Designing an antibody Fv against archaeal Rpo5

The target is Rpo5, a subunit of archaeal DNA-directed RNA polymerase. All structures and outcomes here are computed: each effect comes from comparing predicted interfaces, not from measurement.

Target sequence: MKKIDPTHHELVPEHVVLEEEEVEDLLQIYNITRDKLPLIKAADPVVKAIGARPGQVVKIIRRGSPAGEAVTYRLIIK

Starting design: VH: EVQLVESGGGLVQPGGSLRLSCAASGYNFSRGEFNWVRQAPGKGLEWMGWISHFFDFEIYADSVKGRFTFSLDTSKSTAYLQMNSLRAEDTAVYYCARSKRGFVLAYWGQGTLVTVSS VL: DIQMTQSPSSLSASVGDRVTITCKASQNIDQYLAWYQQKPGKAPKALIYSASNLESGVPYRFSGSGSGTDFTLTISSLQPEDFATYYCQQGISKRYTFGQGTKVEIK

Folding the sequences together gives this model.
């Protein structure tokens, strides 16, 4: 039986915009400031598609690999 | 609109175990987070910890770390507090609470009493 | 852990009095302070967030002030329903801590 290639289901990782109180929690959990977050451009096609704006933070979830899921957080910039 | 209802309190002997439940309604559980706060009779409020489904993360106060375990069942919109190796000083009303503006505990259950006594 | 110290531990006052409760943090907490009211047999109720902002439905006779380490809750004209214990709480650390409480009794 042919295995389904999971990379087609993962070509566009899930992006979730954090609420401001969730951003505050994130910074406390990792003991960092907002300016230490990795960046993503507002022009990114997925950022545009979900309507996210500069200054917001997104959670990016990549699933379906043998290693499990990977989660990152990025600050949206122009 | 947000409602929290604790249950599972009761009388337990020292060294025993008890599991408390916090049933939640009126909000989207995909961003579920819960604080546990207790209050010994005639005493002040003690924060015991926090669990977040969104961050997949838990924080325990030092007073309960290693003895208490938080968990969530998103399908039932319920948070759990597993208490092990109970001591007399764990006698308290146990509250679950949810924040609204980051750190402010705006939603509280009615509390459930746990009595640890021989 | 950040220690929160309230003063006084208890007080008695008459209806119409101005009541002031103070809360001192062991280190700077900026404006990450909340105030709660708790009546006997009830869960706490949030009154003030971010040191000075009233929660929805809280009467205007309640006010909060302060930043850094020194904070104040004021009831401008005490009412019979204000008999309760009041707690401050810091939220600059996710390891929240509460003050020991201030019991307000009405003569």
């Amino acid at each position: 039986m042919k295995k389904i290639d999971p990379t087609h289901h993962e070509l566009v990782p899930e992006h979730v915009v954090l609420e401001e109180e969730e951003v505050e929690d994130l910074l406390q959990i990792y003991n960092i400031t907002r300016d230490k977050l990795p960046l993503i451009k507002a022009a990114d096609p997925v950022v545009k598609a979900i309507g996210a704006r500069p200054g917001q933070v997104v959670k990016i979830i990549r699933r379906g690999s043998p290693a499990g899921e990977a989660v990152t957080y990025r600050l949206i910039i122009k | 609109e947000v409602q929290l209802v604790e249950s599972g309190g009761g009388l337990v002997q020292p060294g025993g175990s008890l599991r408390l439940s916090c049933a939640a309604s009126g909000y989207n559980f995909s961003r579920g987070e819960f604080n546990w706060v207790r209050q010994a009779p005639g005493k002040g409020l003690e924060w015991m910890g926090w669990i977040s489904h969104f961050f997949d993360f838990e924080i325990y106060a030092d007073s309960v770390k290693g003895r208490f375990t938080f968990s969530l069942d998103t399908s039932k919109s319920t948070a759990y507090l597993q208490m092990n190796s109970l001591r007399a000083e764990d006698t308290a009303v146990y509250y679950c609470a949810r924040s609204k503006r980051g750190f402010v505990l705006a939603y509280w259950g009615q509390g459930t009493l746990v009595t640890v006594s021989s | 852990d950040i220690q929160m110290t309230q003063s006084p531990s208890s007080l008695s006052a008459s209806v119409g009095d101005r009541v002031t409760i103070t809360c001192k943090a062991s280190q700077n907490i900026d404006q990450y302070l909340a105030w709660y009211q708790q009546k006997p047999g009830k869960a706490p109720k949030a009154l003030i967030y971010s040191a000075s902002n009233l929660e929805s439905g809280v009467p205007y006779r309640f006010s909060g002030s302060g930043s850094g380490t020194d904070f104040t809750l004021t009831i401008s004209s005490l009412q019979p329903e204000d008999f309760a214990t009041y707690y401050c709480q810091q939220g600059i650390s996710k390891r929240y801590t509460f003050g020991q409480g201030t019991k307000v009794e009405i003569k």

Numbering is sequential along each chain. Antibody residues are marked heavy or light, and all others belong to the target.

The starting Fv sits against a target helix and its neighbouring strands. From CDR-H2, heavy Phe54 and Phe55 cover a largely hydrophobic patch around Leu18, while heavy Trp50 and Phe57 meet Ile29. Heavy Arg31 in CDR-H1 and light Lys94 in CDR-L3 pair with the helix's acidic residues, and heavy Arg101 in CDR-H3 reaches Glu21. Each round makes swaps in the parent sequence, the best design up to that point.

Round 1. The swaps are heavy Phe55→Val + heavy Gly102→Ile + light Lys94→Asn. The phenylalanine lies against Leu18, Glu22, Asp25, Leu26, Ile29 and Tyr73, the glycine grazes Glu21 and Glu24, and the lysine forms a salt bridge with Asp25. Predicted affinity falls sharply, and the model cannot place the variant reliably. Lost hydrophobic bulk and lost charge are both plausible causes.

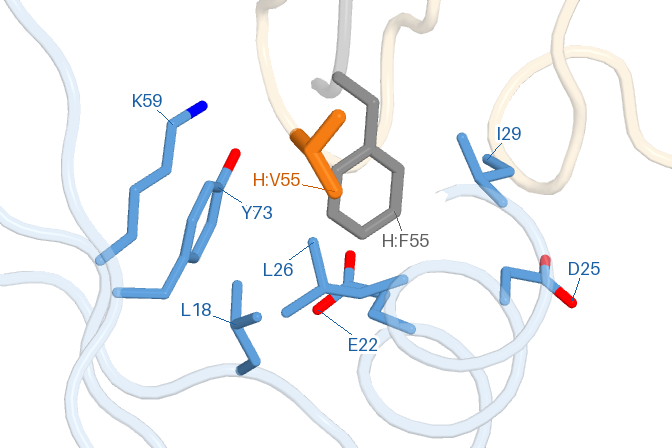
Heavy Phe55→Val near Leu18, Leu26, Ile29 and Tyr73, with the old side chain gray, the new one orange and target residues blue. Dashes in these pictures mark polar contacts in a single prediction; a bond that most other predictions lack is treated as absent in the text.

Round 2. Next comes heavy Arg31→Asp + light Ser93→Thr. The arginine pairs with Glu22 and hydrogen-bonds to the Val17 backbone, while the serine only brushes Gln28. By the model, the variant is far less likely to bind, and its position is uncertain. Aspartate would probably be repelled by Glu22.

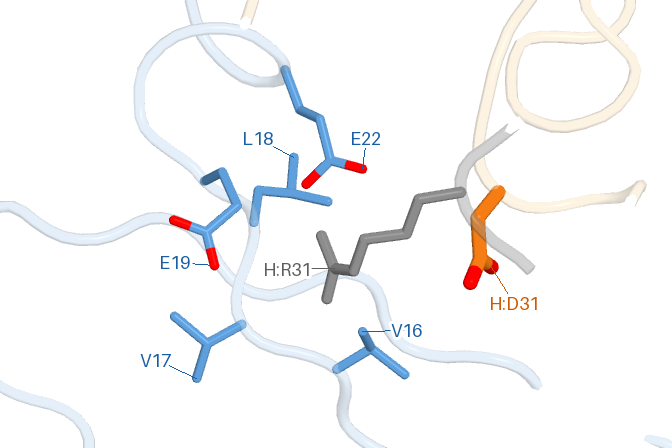
Heavy Arg31→Asp beside Val17, Glu19 and Glu22.

Round 3. Heavy Phe54→Tyr + heavy Phe57→Trp enlarges two aromatic side chains. The first contacts Val16, Leu18, Glu22 and Lys59, and the second rests on Ile29. The modelled interface deteriorates severely, leaving no dependable arrangement. Either site may lack room for the extra atoms.

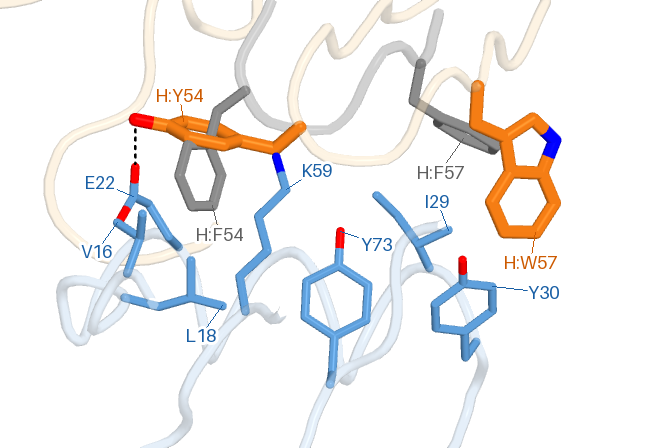
Heavy Phe54→Tyr + heavy Phe57→Trp among Val16, Leu18, Ile29 and Lys59.

Round 4. Heavy Arg31→His + heavy Phe57→Gly + heavy Gly102→Leu alters the partners of Glu22 and Ile29, along with the glycine near Glu21. Predicted affinity drops steeply, and the docking becomes uncertain. Histidine is short and mostly neutral, and glycine offers Ile29 no side chain, so two contacts may suffer together.

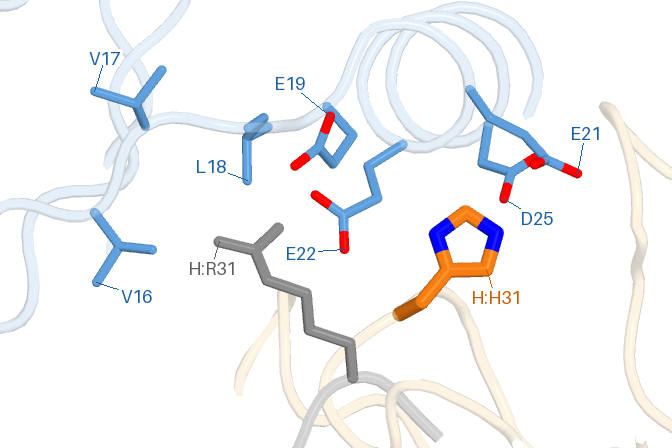
Heavy Arg31→His near Val17, Glu19 and Glu22.

Round 5. The same positions, facing Glu22, Ile29 and Glu21, receive heavy Arg31→Asn + heavy Phe57→Tyr + heavy Gly102→Lys. The model finds binding much less likely and settles on no clear complex. Asparagine cannot form the arginine's salt bridge, though the other swaps may contribute.

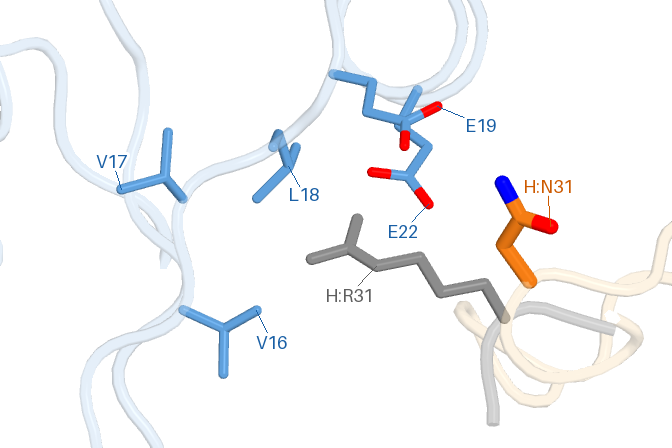
Heavy Arg31→Asn near Val17, Leu18 and Glu22.

Round 6. Heavy Arg31→Gln + heavy Phe54→Lys + heavy Phe55→Lys replaces the charged partner of Glu22 and both rings over Leu18. Predicted affinity falls a long way, with no trustworthy placement. Although the helix is acidic, lysines would probably suit its hydrophobic flank poorly.

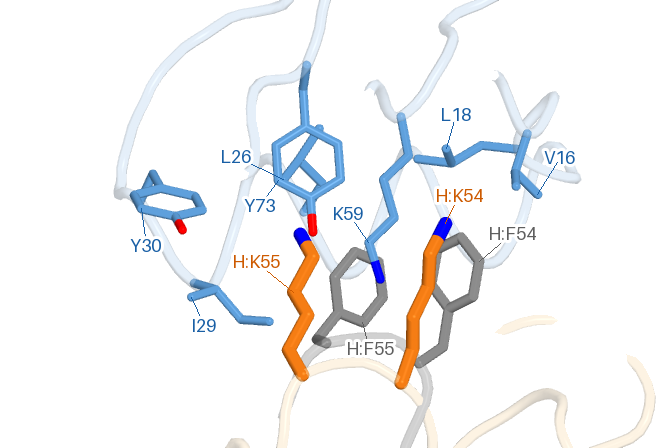
Heavy Phe54→Lys + heavy Phe55→Lys near Leu18, Leu26 and Tyr73, with the variant overlaid on the parent's pose.

Round 7. In heavy Phe54→Trp + heavy Phe57→Glu + heavy Gly102→Ser, the outgoing rings contact the Val16 and Leu18 patch and Ile29, and the glycine skims Glu21. The modelled interface deteriorates greatly, and new contacts cannot be assigned. Tryptophan may crowd the patch, and glutamate is a poor partner for isoleucine.

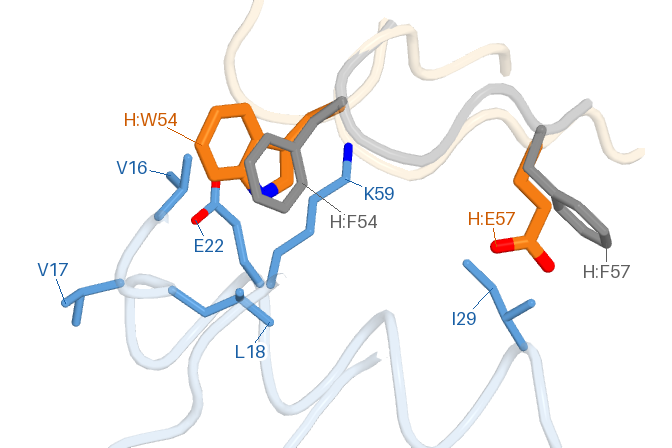
Heavy Phe54→Trp + heavy Phe57→Glu near Val16, Leu18 and Ile29, with the variant superimposed on the parent's pose.

Round 8. Heavy Arg31→Glu + heavy Lys100→Arg + light Ser93→Thr changes the partner of Glu22 and two residues in faint contact with Glu21 and Gln28, respectively. This variant is far less likely to bind, by the model, and has no reliable orientation. As in round 2, charge reversal is the natural suspect, although the light-chain swap also appears in both.

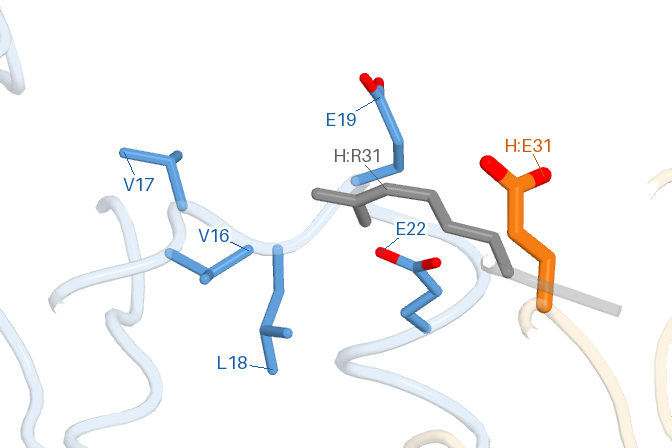
Heavy Arg31→Glu beside Val17, Glu19 and Glu22.

Round 9. The swaps are heavy Arg101→Lys + light Ile92→Leu. The arginine makes a backbone hydrogen bond with Glu21, and the isoleucine grazes Gln28. Predicted affinity rises, and this variant becomes the parent sequence. The lysine keeps only faint contact with Glu21, while the leucine gains a backbone hydrogen bond with Gln28. CDR-L3 may sit better against the helix, but neither swap is tested alone.

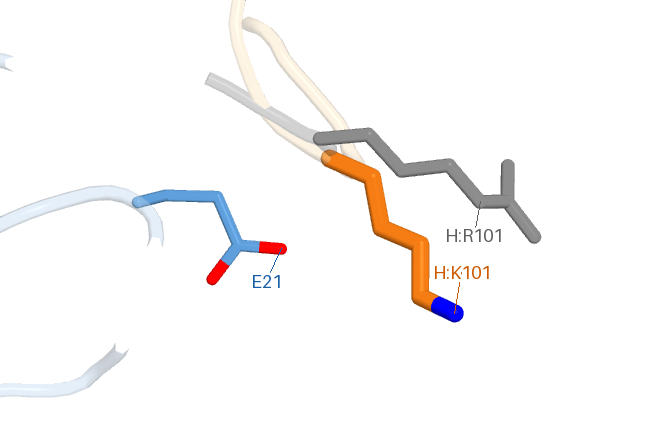
Heavy Arg101→Lys beside Glu21.

Round 10. Heavy His53→Asn + heavy Phe55→Tyr + heavy Asp56→Asn changes the ring over Leu26 and Ile29, plus two neighbours with no lasting target contact. The modelled interface deteriorates badly, and the placement is uncertain. The old contacts offer no clear explanation for so large an effect.

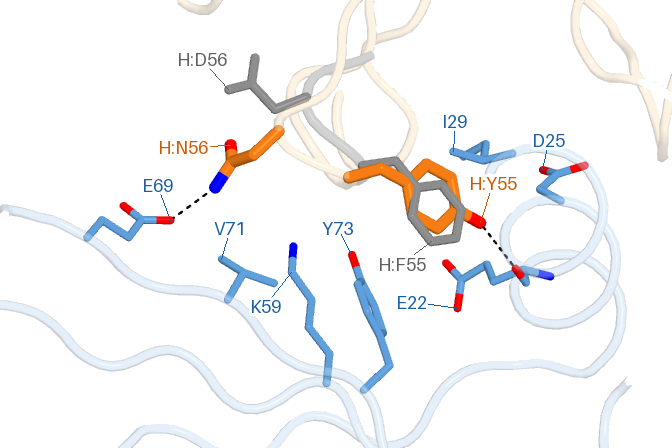
Heavy Phe55→Tyr + heavy Asp56→Asn near Asp25, Ile29, Val71 and Tyr73.

Round 11. Heavy Phe54→Ile + heavy Phe55→Tyr + heavy Gly102→His replaces both rings around Leu18 and the glycine skimming Glu21. Predicted affinity falls heavily, with no well-defined complex. The cause could lie in the reshaped CDR-H2, the added bulk in CDR-H3, or their combination.

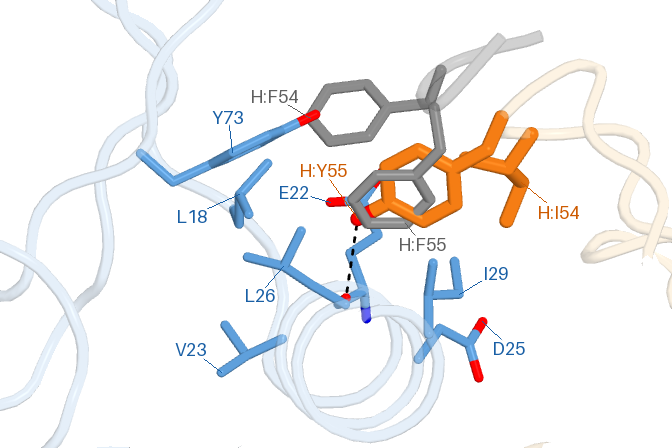
Heavy Phe54→Ile + heavy Phe55→Tyr near Leu18, Asp25, Leu26 and Tyr73.

Round 12. Heavy Trp50→Phe + heavy Phe57→Asp + light Lys94→Arg acts along the helix, where both rings meet Ile29 and the tryptophan and lysine contact Asp25. Binding becomes much less likely, by the model, which cannot position the Fv with confidence. A smaller ring and an acid probably cover Ile29 poorly.

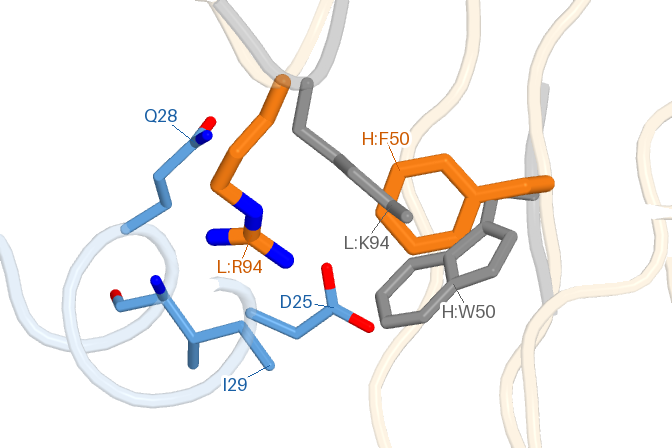
Light Lys94→Arg + heavy Trp50→Phe near Asp25, Gln28 and Ile29, with the variant overlaid on the parent's pose.

Round 13. The swaps are heavy Phe55→Glu + heavy Gly102→Arg + light Ser93→Leu. The ring lies among Leu18, Leu26 and Ile29, and the others brush Glu21 and Gln28. The modelled interface deteriorates sharply and has no dependable geometry. Glutamate would bring negative charge into a hydrophobic site bordered by Glu22 and Asp25, a likely penalty.

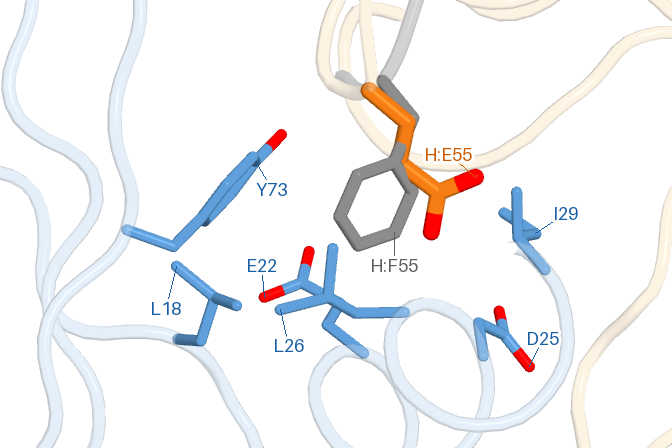
Heavy Phe55→Glu among Glu22, Asp25, Leu26 and Ile29.

Round 14. Heavy Phe54→Val + light Leu92→His + light Lys94→His replaces a ring on Val16 and Leu18 and two residues with backbone hydrogen bonds to Gln28. The lysine also pairs with Asp25. Predicted affinity plunges, and the docking is unresolved. Reduced hydrophobic cover or a disturbed CDR-L3 could be responsible.

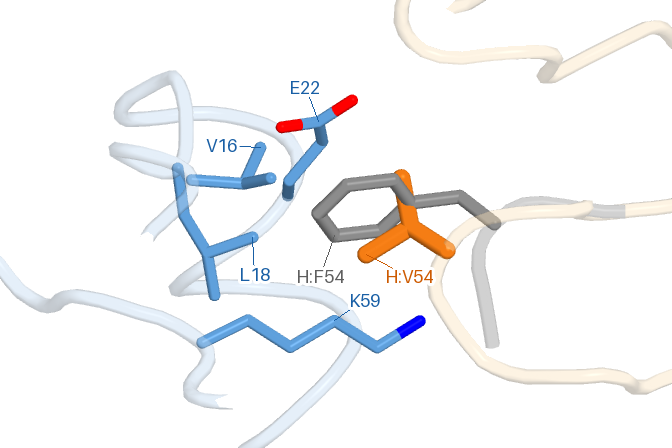
Heavy Phe54→Val near Val16, Leu18 and Lys59.

Round 15. Heavy Glu33→Arg + heavy Phe54→Ile + heavy Phe55→Tyr combines a charge reversal, at a residue with no lasting target contact, with changes to both rings around Leu18. The modelled interface improves, giving a new parent sequence.

The Fv shifts. Heavy Ile54 rests on Leu18, heavy Tyr55 hydrogen-bonds to Asp25, and heavy Arg33 brushes Asp25 and Ile29. Backbone hydrogen bonds now link heavy residues 53 to 56 with Lys59, Tyr30 and Tyr73. In exchange, heavy Arg31 loses a salt bridge it had with Glu19, and heavy Trp50 and light Lys94 give up their contacts with Asp25. Round 11 had the same CDR-H2 swaps, so context matters: an arginine facing the acidic helix, the retention of heavy Gly102, or both may make the difference.

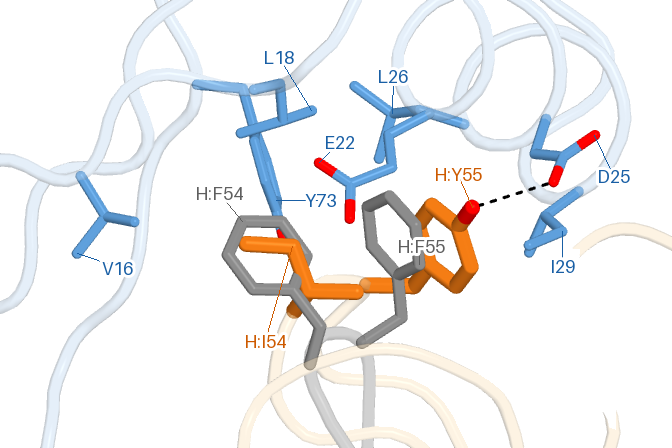
Heavy Phe54→Ile + heavy Phe55→Tyr among Leu18, Asp25, Ile29 and Tyr73.

Round 16. The swaps are heavy His53→Tyr + heavy Asp56→Asn + light Arg95→Ala. The histidine has a backbone hydrogen bond with Lys59, the aspartate contacts Tyr30, Val71 and Tyr73, and the arginine has no lasting partner on the target. Predicted affinity rises, and all three swaps enter the parent sequence. Heavy Tyr53 keeps the backbone bond, hydrogen-bonds to Glu14 and lies against Ile61. Heavy Asn56 preserves the old contacts, light Ala95 stays clear, and heavy Ile54 gains Val16. The tyrosine's reach across the strands is a plausible, though not isolated, cause.

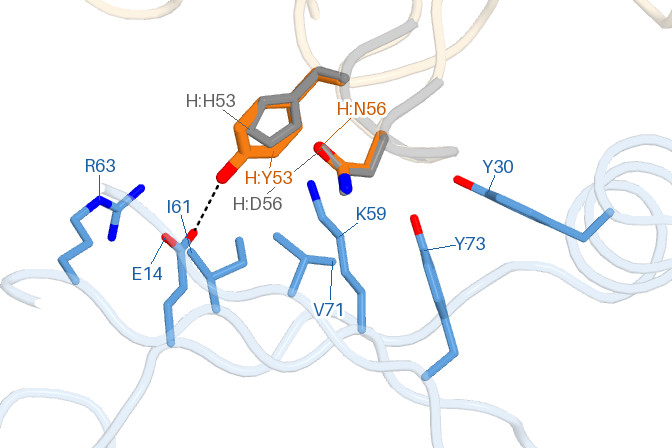
Heavy His53→Tyr + heavy Asp56→Asn near Glu14, Tyr30, Ile61 and Val71.

Round 17. In heavy Asn28→Asp + heavy Tyr53→Asn + heavy Gly102→His, the outgoing asparagine has no lasting target contact, the tyrosine reaches Glu14, Lys59 and Ile61, and the glycine grazes Glu21 and Asp25. The variant is less likely to bind, by the model. Heavy Asn53 retains only the backbone bond with Lys59, and the other new residues find no steady partner. Heavy Ile54 also loses Val16, and heavy Lys101 loses Glu21. These losses fit a role for the tyrosine ring, although the histidine may disturb CDR-H3.

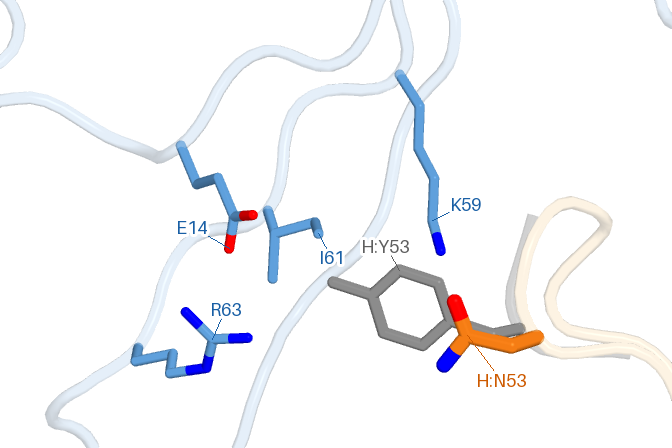
Heavy Tyr53→Asn near Glu14, Lys59 and Ile61.

Round 18. Heavy Arg31→Thr + heavy Arg33→Tyr + heavy Ile54→Thr replaces the partner of Glu22, an arginine lying against Ile29, and the isoleucine on Val16 and Leu18. Predicted affinity falls steeply, and no reliable complex emerges. Removing positive charge and making a hydrophobic contact more polar probably both cost something.

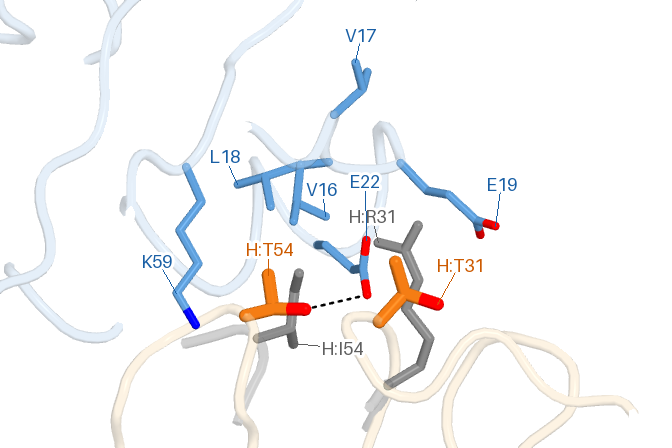
Heavy Arg31→Thr + heavy Ile54→Thr near Val16, Leu18 and Glu22.

The best design is that of round 16, which carries the swaps from rounds 9, 15 and 16. Its modelled interface is confidently placed and far better than the starting one.

Final design: VH: EVQLVESGGGLVQPGGSLRLSCAASGYNFSRGRFNWVRQAPGKGLEWMGWISYIYNFEIYADSVKGRFTFSLDTSKSTAYLQMNSLRAEDTAVYYCARSKKGFVLAYWGQGTLVTVSS VL: DIQMTQSPSSLSASVGDRVTITCKASQNIDQYLAWYQQKPGKAPKALIYSASNLESGVPYRFSGSGSGTDFTLTISSLQPEDFATYYCQQGLSKAYTFGQGTKVEIK

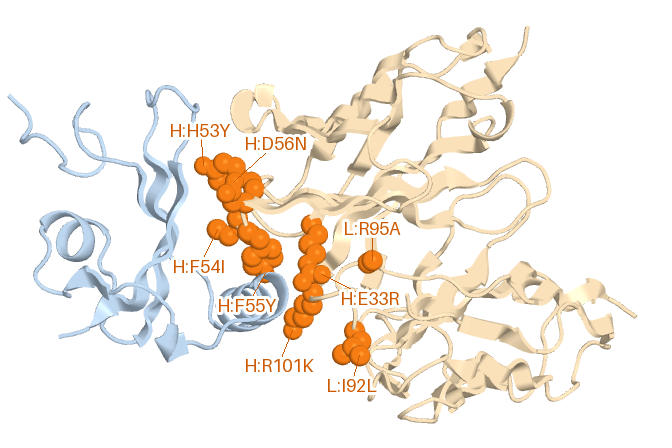
The whole final complex, with the target pale blue, the binder pale orange and side chains that differ from the start as orange spheres.

The predictions favor a binder that answers the acidic helix with positive charge and covers the hydrophobic surface beside it. Heavy Arg31 pairs with Glu22, and every variant lacking it fares far worse. Heavy Arg33, Trp50 and Phe57 and light Lys94 gather around Ile29, while heavy Lys101 meets Glu21 and light Leu92 makes a backbone hydrogen bond with Gln28.

CDR-H2 carries much of the interface. The favored combination has tyrosine at heavy 53 for Glu14 and Ile61, isoleucine at heavy 54 for Val16 and Leu18, and tyrosine at heavy 55, whose ring covers Leu26 and Ile29 and which hydrogen-bonds to Asp25. Heavy Asn56 adds backbone bonds with Tyr30 and Tyr73.

The predictions argue against acids at heavy 31, charged side chains at heavy 54, 55 or 57, and anything larger than glycine at heavy 102. Because swaps always come in groups, these preferences are inferences, and one that helps in one setting may not help in another.